The target is the ribosomal silencing factor RsfS from Clostridia.

Target sequence: MESNQNLAEEIGRLIDSKKGDDIVILDLRGISSVADYFVIASGNSDRQVVAIADHVEDELAKHGIYSKYKDGMKTGRWVVIDYHDILVHIFHKEERDYYNLERLWNDAKKIVLTVDSKGSIHYN

Starting nanobody, numbered sequentially along the chain: QVQLVESGGGLVQPRGSLRLSCAASGFTSEIKIRSWYRQAPGKEREMVSTIILPVGVANYSDSVKGRFTISRDNAKNTVYLHMNSLKPEDTAVYYCNARLFGEEPWGQGTQVTVSS

Every outcome here is a prediction drawn from computed structures of the complex, and nothing has been measured.

The first candidate is R99G, in the binder's CDR3. The arginine rests against target Y99 and hydrogen-bonds to the backbone of target Y98 and Y99. As a result of R99G, predicted affinity is lost. Glycine makes no lasting contact, and although binder L100 settles against both tyrosines, binder F101 leaves target E94 and E95. The missing side chain probably helped position the loop.

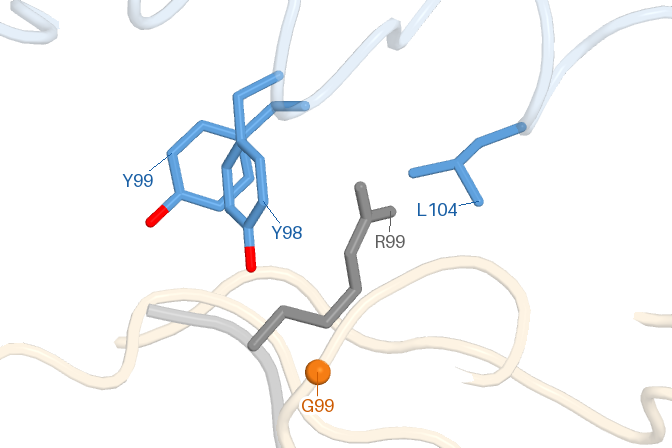
R99G beside target Y98, Y99 and L104, with the old side chain in gray, the new in orange and target residues in blue. Dashes in these pictures mark polar contacts in a single prediction; the discussion ignores those that don't recur across predictions.

A58K+R99Y changes that same arginine along with a CDR2 alanine that grazes target W105. The outcome is a large predicted loss of binding. The variant cannot be placed on the target with confidence, and either mutation could be responsible.

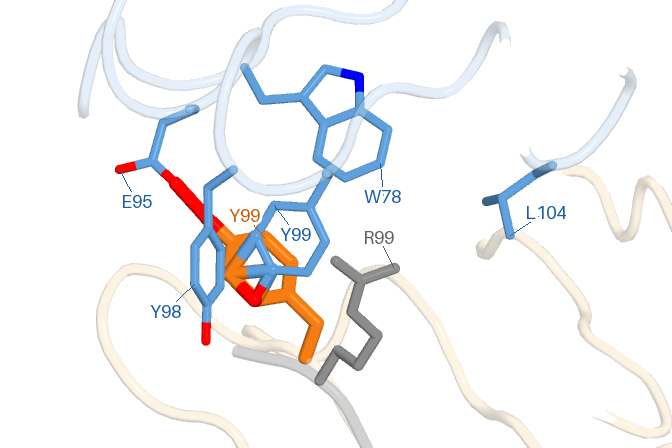
R99Y with target W78, E95, Y98, Y99 and L104.

R99K swaps the arginine on target Y98 and Y99 for another long, positive residue. With this mutation, the binder is expected to bind about equally well. Lysine lies against both tyrosines and keeps the bond to the Y98 backbone, so arginine's particular tip seems dispensable.

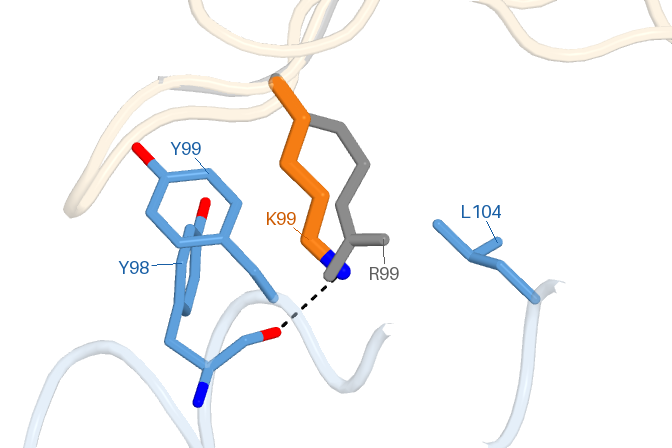
R99K with target Y98, Y99 and L104.

N59I alters a CDR2 asparagine that sits against target W105 and hydrogen-bonds to the backbone of target L104. Versus the working design, still the starting sequence, this variant is probably the weaker binder. Isoleucine touches both residues but cannot make the hydrogen bond, and extra greasy contact apparently does not compensate.

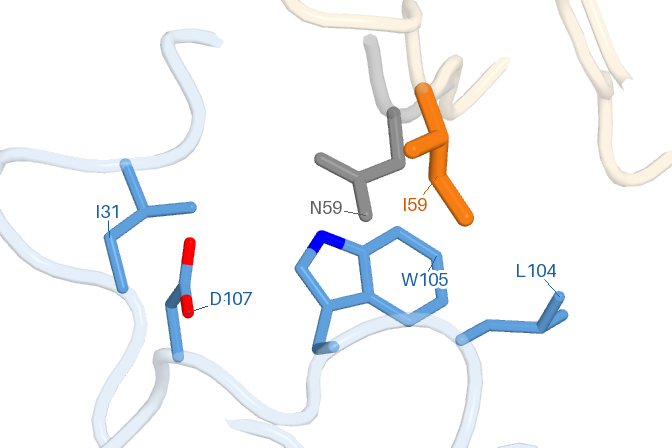
N59I with target I31, L104, W105 and D107.

E30K reverses the charge of a CDR1 residue that only brushes target Y99. With E30K, affinity will probably stay put. The lysine finds no regular partner, which suggests this position is peripheral.

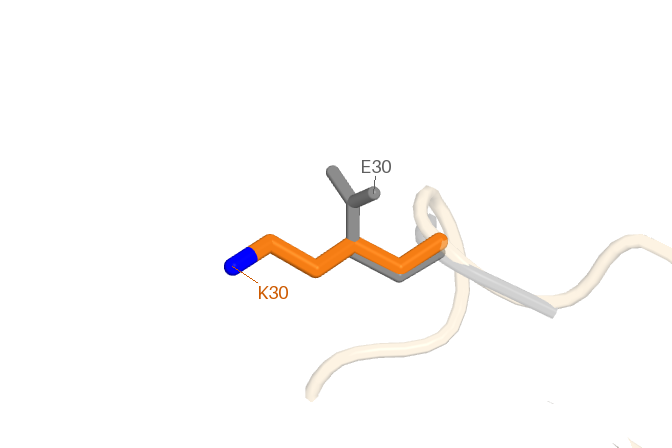
E30K, with no target residue near enough to draw.

R99Q+L100S changes the arginine on target Y99 and the neighboring leucine, whose backbone bonds to target Y98. Of the working design and this variant, neither is predicted to bind noticeably better. Glutamine still leans on target Y99, and serine keeps the backbone bond. Nearby contacts shift too, but the pair hints that neither the charge nor the leucine side chain is essential.

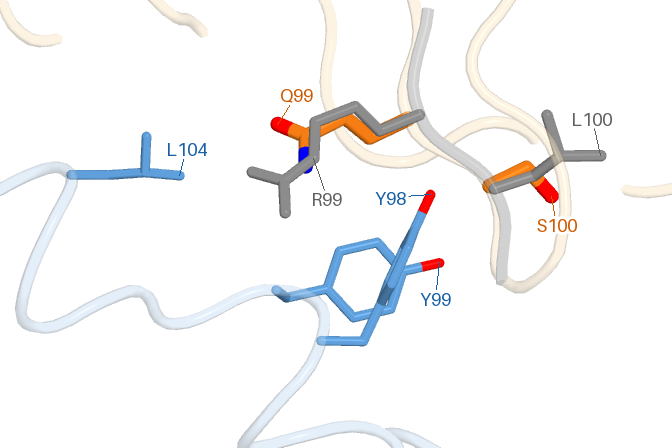
R99Q+L100S with target Y98, Y99 and L104.

F101Y+E103D lies further along CDR3. The phenylalanine contacts E94, E95 and Y98 on a target helix and bonds through its backbone to target Y99, while the glutamate's backbone bonds to target Y98. As a result of the pair, predicted affinity is gained, and this becomes the working design. The tyrosine keeps its backbone bond and lies against target E95, Y98 and Y99, while the aspartate has no consistent contact. In CDR1, binder K32 moves toward target D71 and V80 and bonds to the W78 backbone. That rearrangement may help, but neither mutation can be credited alone.

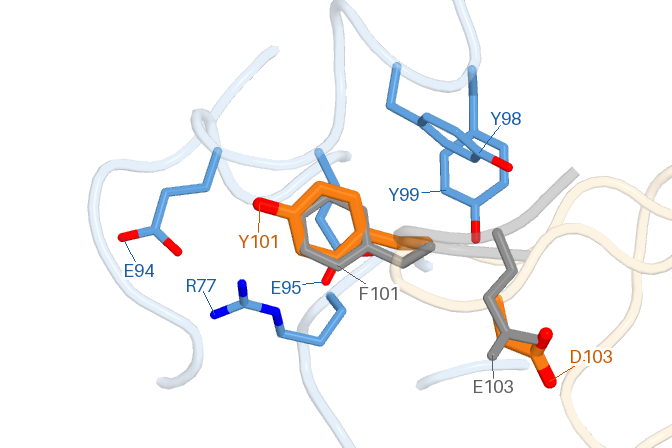
F101Y+E103D with target R77, E94, E95, Y98 and Y99.

G56D adds an acid at a CDR2 glycine that hardly reaches target V34. The outcome is a loss of modelled binding. Aspartate is just as marginal at the interface, while binder K32 gives up its new contacts. The loop may need glycine's backbone freedom, though the contacts do not establish this.

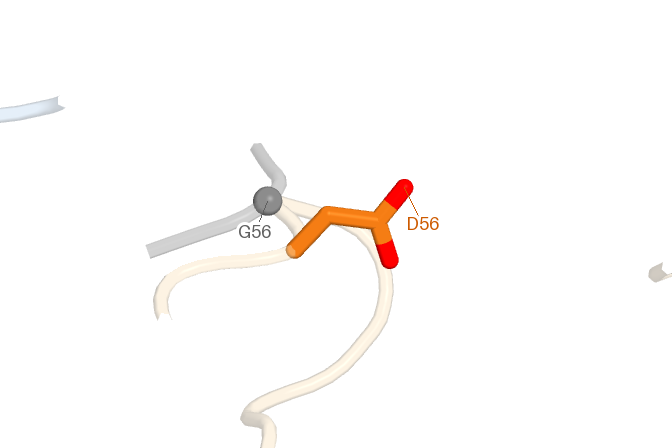
G56D, with no target residue near enough to draw.

L100F enlarges the CDR3 leucine that holds target Y98 through its backbone. If this mutation is made, the binder is predicted to bind worse. The backbone bond survives, but the ring adds no contact and binder R99 stops resting on target Y99. The bulk may disturb its neighbor.

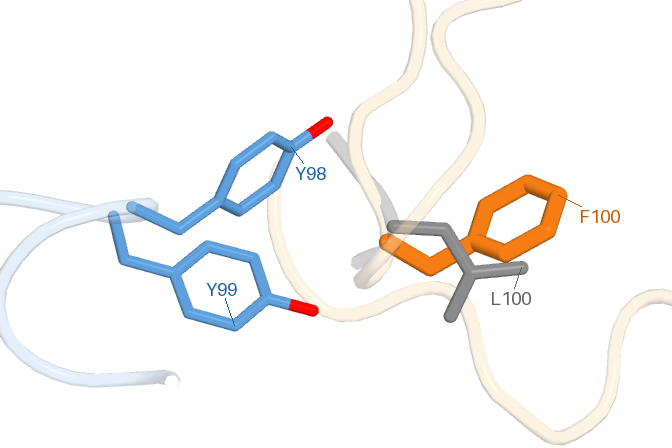
L100F with target Y98 and Y99.

V57L lengthens a CDR2 valine nestled among target V34, F38 and W105. Versus the working design, this is probably the weaker binder. Leucine touches the same residues, but binder I33 loses target Y99 and framework K65 loses its salt bridge to target D107. A larger side chain in a snug site may nudge the whole binder.

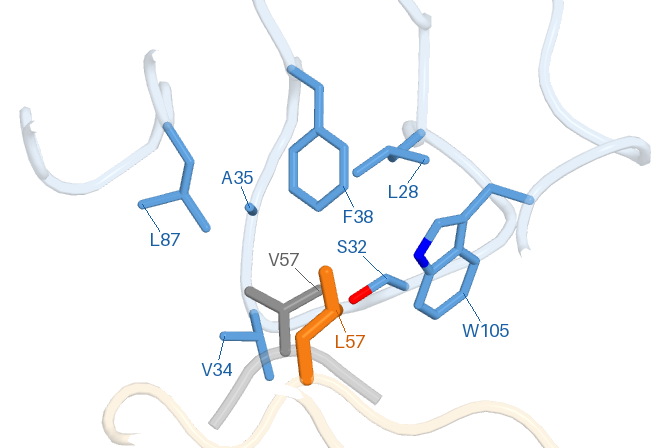
V57L with target L28, S32, V34, A35, F38, L87 and W105.

P54R replaces a CDR2 proline that lies against Y69 on a target strand. With P54R, affinity will probably increase, and the mutation joins the working design. Arginine reaches across target D71, W78 and V80, forming a salt bridge with D71 and a hydrogen bond to the W78 backbone. It takes over those polar roles from binder K32, which returns to target Y99. A long side chain with a positive tip seems well matched to this mix of nonpolar surface and acid.

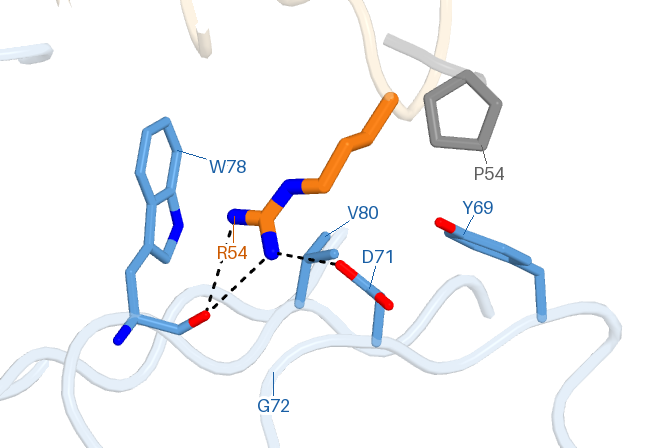
P54R with target Y69, D71, G72, W78 and V80.

L100Q puts a polar side chain on the residue whose backbone bonds to target Y98. Of the two designs, neither comes out ahead in the prediction. The bond persists, as it did with serine, so this position appears to work mainly through its backbone.

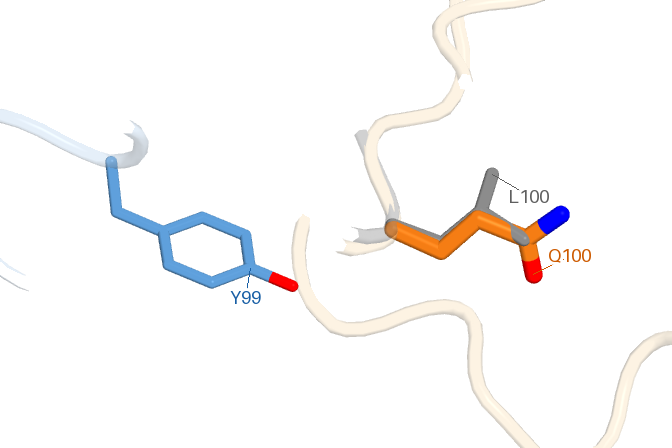
L100Q with target Y99.

N59G removes the asparagine that sits on target W105 and now hydrogen-bonds to target D107 as well as the L104 backbone. As a result, a great deal of predicted affinity is lost. Glycine makes neither bond and only skims W105. Losing the packing too probably explains why the drop is larger than with isoleucine.

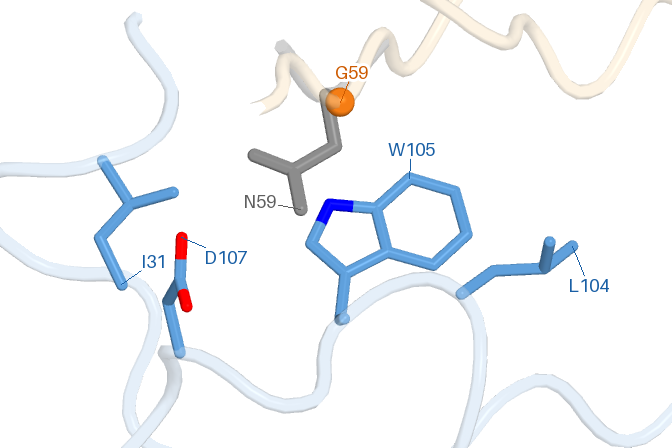
N59G with target I31, L104, W105 and D107.

N59D turns the same asparagine, with its bonds to target L104 and D107, into an acid of similar shape. The outcome is a predicted loss of binding. Aspartate stays on target W105, but it cannot donate those hydrogen bonds and brings a negative charge close to D107. Shape alone seems insufficient here.

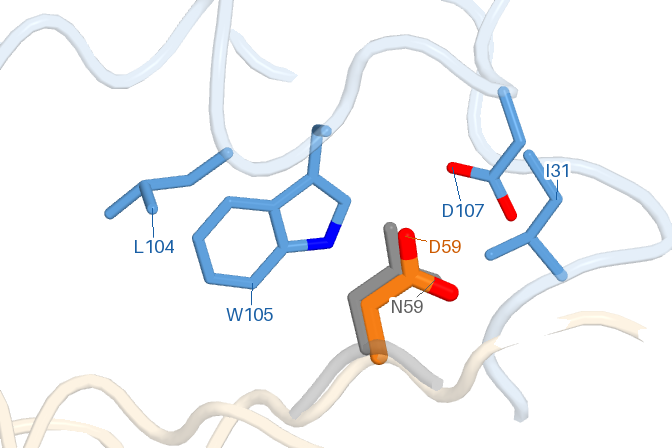
N59D with target I31, L104, W105 and D107.

I52K changes a CDR2 isoleucine surrounded by target F38, W78, L101 and W105. If it is made, the binder is expected to bind far worse. No reliable binding arrangement emerges, plausibly because burying a charge in this hydrophobic pocket is costly.

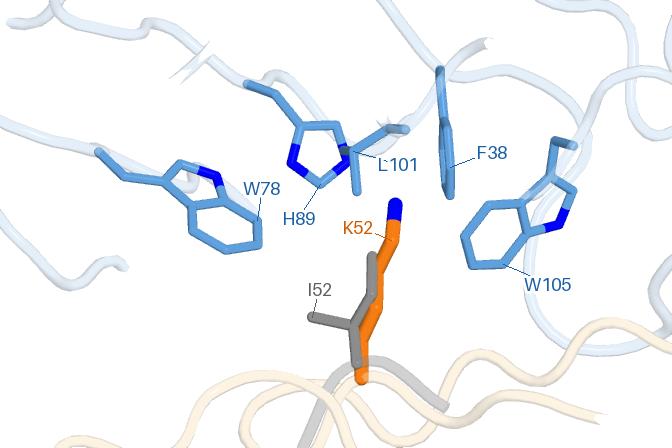
I52K, laid onto the earlier design's pose, with target F38, W78, H89, L101 and W105.

Y101F restores the original CDR3 phenylalanine where tyrosine now meets target E94, E95 and Y98. Versus the working design, it is probably an equally good binder, and the tyrosine stays. Phenylalanine makes the same contacts, including the backbone bond to target Y99. The hydroxyl appears unnecessary in this background, which leaves the earlier gain from F101Y+E103D unexplained.

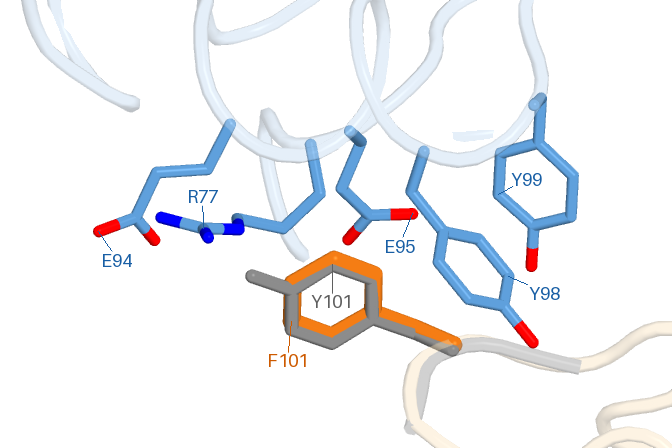
Y101F with target R77, E94, E95, Y98 and Y99.

D103Y replaces the CDR3 aspartate, whose backbone now bonds to target Y98. With D103Y, affinity will probably hold steady. Tyrosine keeps that bond and adds no contact of its own, so the side chain seems to matter little here.

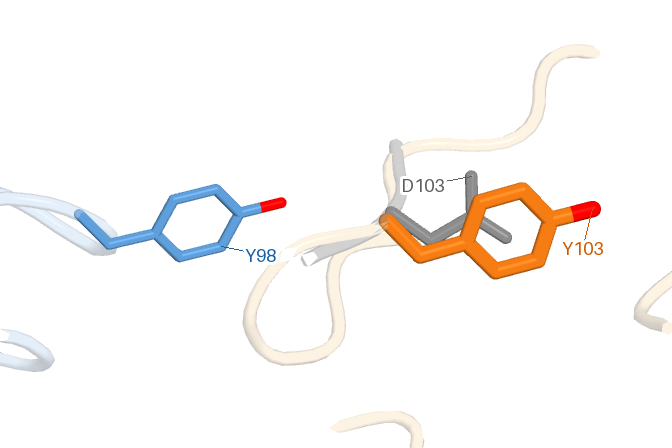
D103Y with target Y98.

V55F enlarges a CDR2 valine tucked against target Y69 and L87. Of the two, the working design is predicted to be the better binder by far. The ring ends up on target V80 instead, while binder R54 loses V80 and binder V57 loses target L87. It is probably too big for the valine's niche and displaces its neighbors.

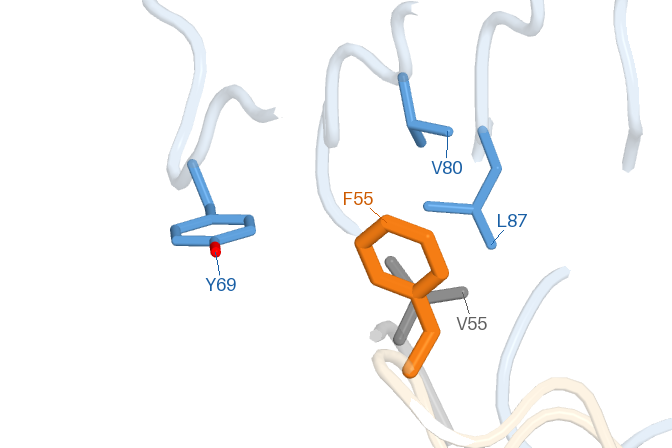
V55F with target Y69, V80 and L87.

R99Q, this time alone, changes the arginine that lies on target Y99 and L104 and bonds to the Y99 backbone. As a result, predicted affinity is neither gained nor lost, and arginine is kept. Glutamine retains only the packing on target Y99. That contact is shared by arginine, lysine and glutamine but absent with glycine, so it may be what counts.

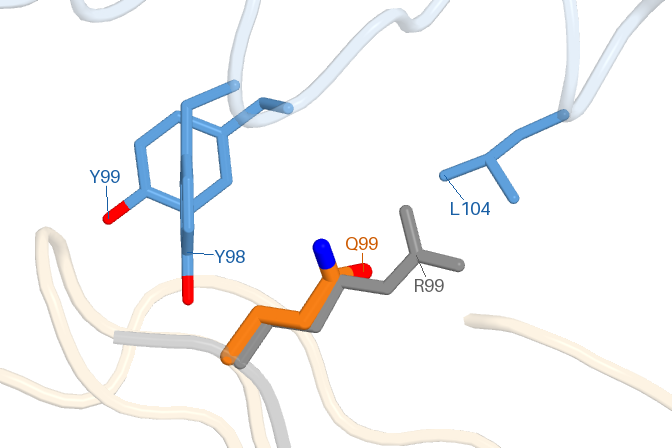
R99Q with target Y98, Y99 and L104.

The best design overall carries P54R+F101Y+E103D. It has a confidently modelled interface and is predicted to bind far better than the start.

Final nanobody: QVQLVESGGGLVQPRGSLRLSCAASGFTSEIKIRSWYRQAPGKEREMVSTIILRVGVANYSDSVKGRFTISRDNAKNTVYLHMNSLKPEDTAVYYCNARLYGDEPWGQGTQVTVSS

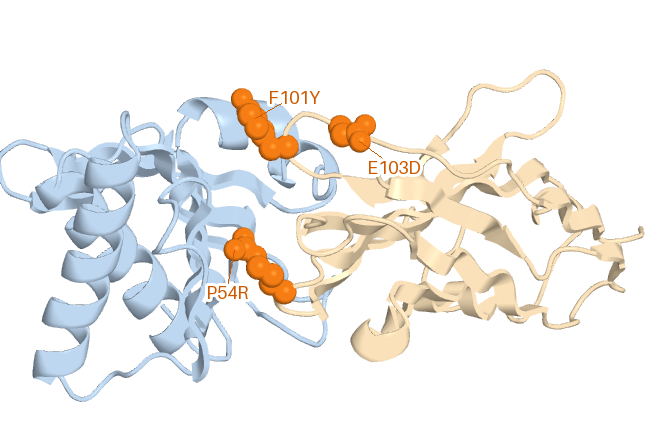
The whole final complex, with the target in pale blue, the binder in pale orange and the side chains that differ from the start as orange spheres.

For this target, the predictions favor a CDR2 that fits the hydrophobic surface closely. Binder I52 suits the pocket of target F38, W78, L101 and W105, and compact valines suit binder positions 55 and 57. Polar partners flank that core: binder R54 pairs with target D71, while binder N59 supplies a neutral hydrogen-bond donor for target L104 and D107.

Around target Y98 and Y99, where binder K32 and I33 also rest, the predictions favor a CDR3 with a long, flexible side chain at 99, either phenylalanine or tyrosine at 101, and intact backbone hydrogen bonds. Binder positions 30 and 103 look tolerant, and 100 accepts polar residues. The changes they disfavor are a charge at 52, more bulk at 55, 57 or 100, an acid at 56, glycine at 99, and any loss of the hydrogen bonding at 59.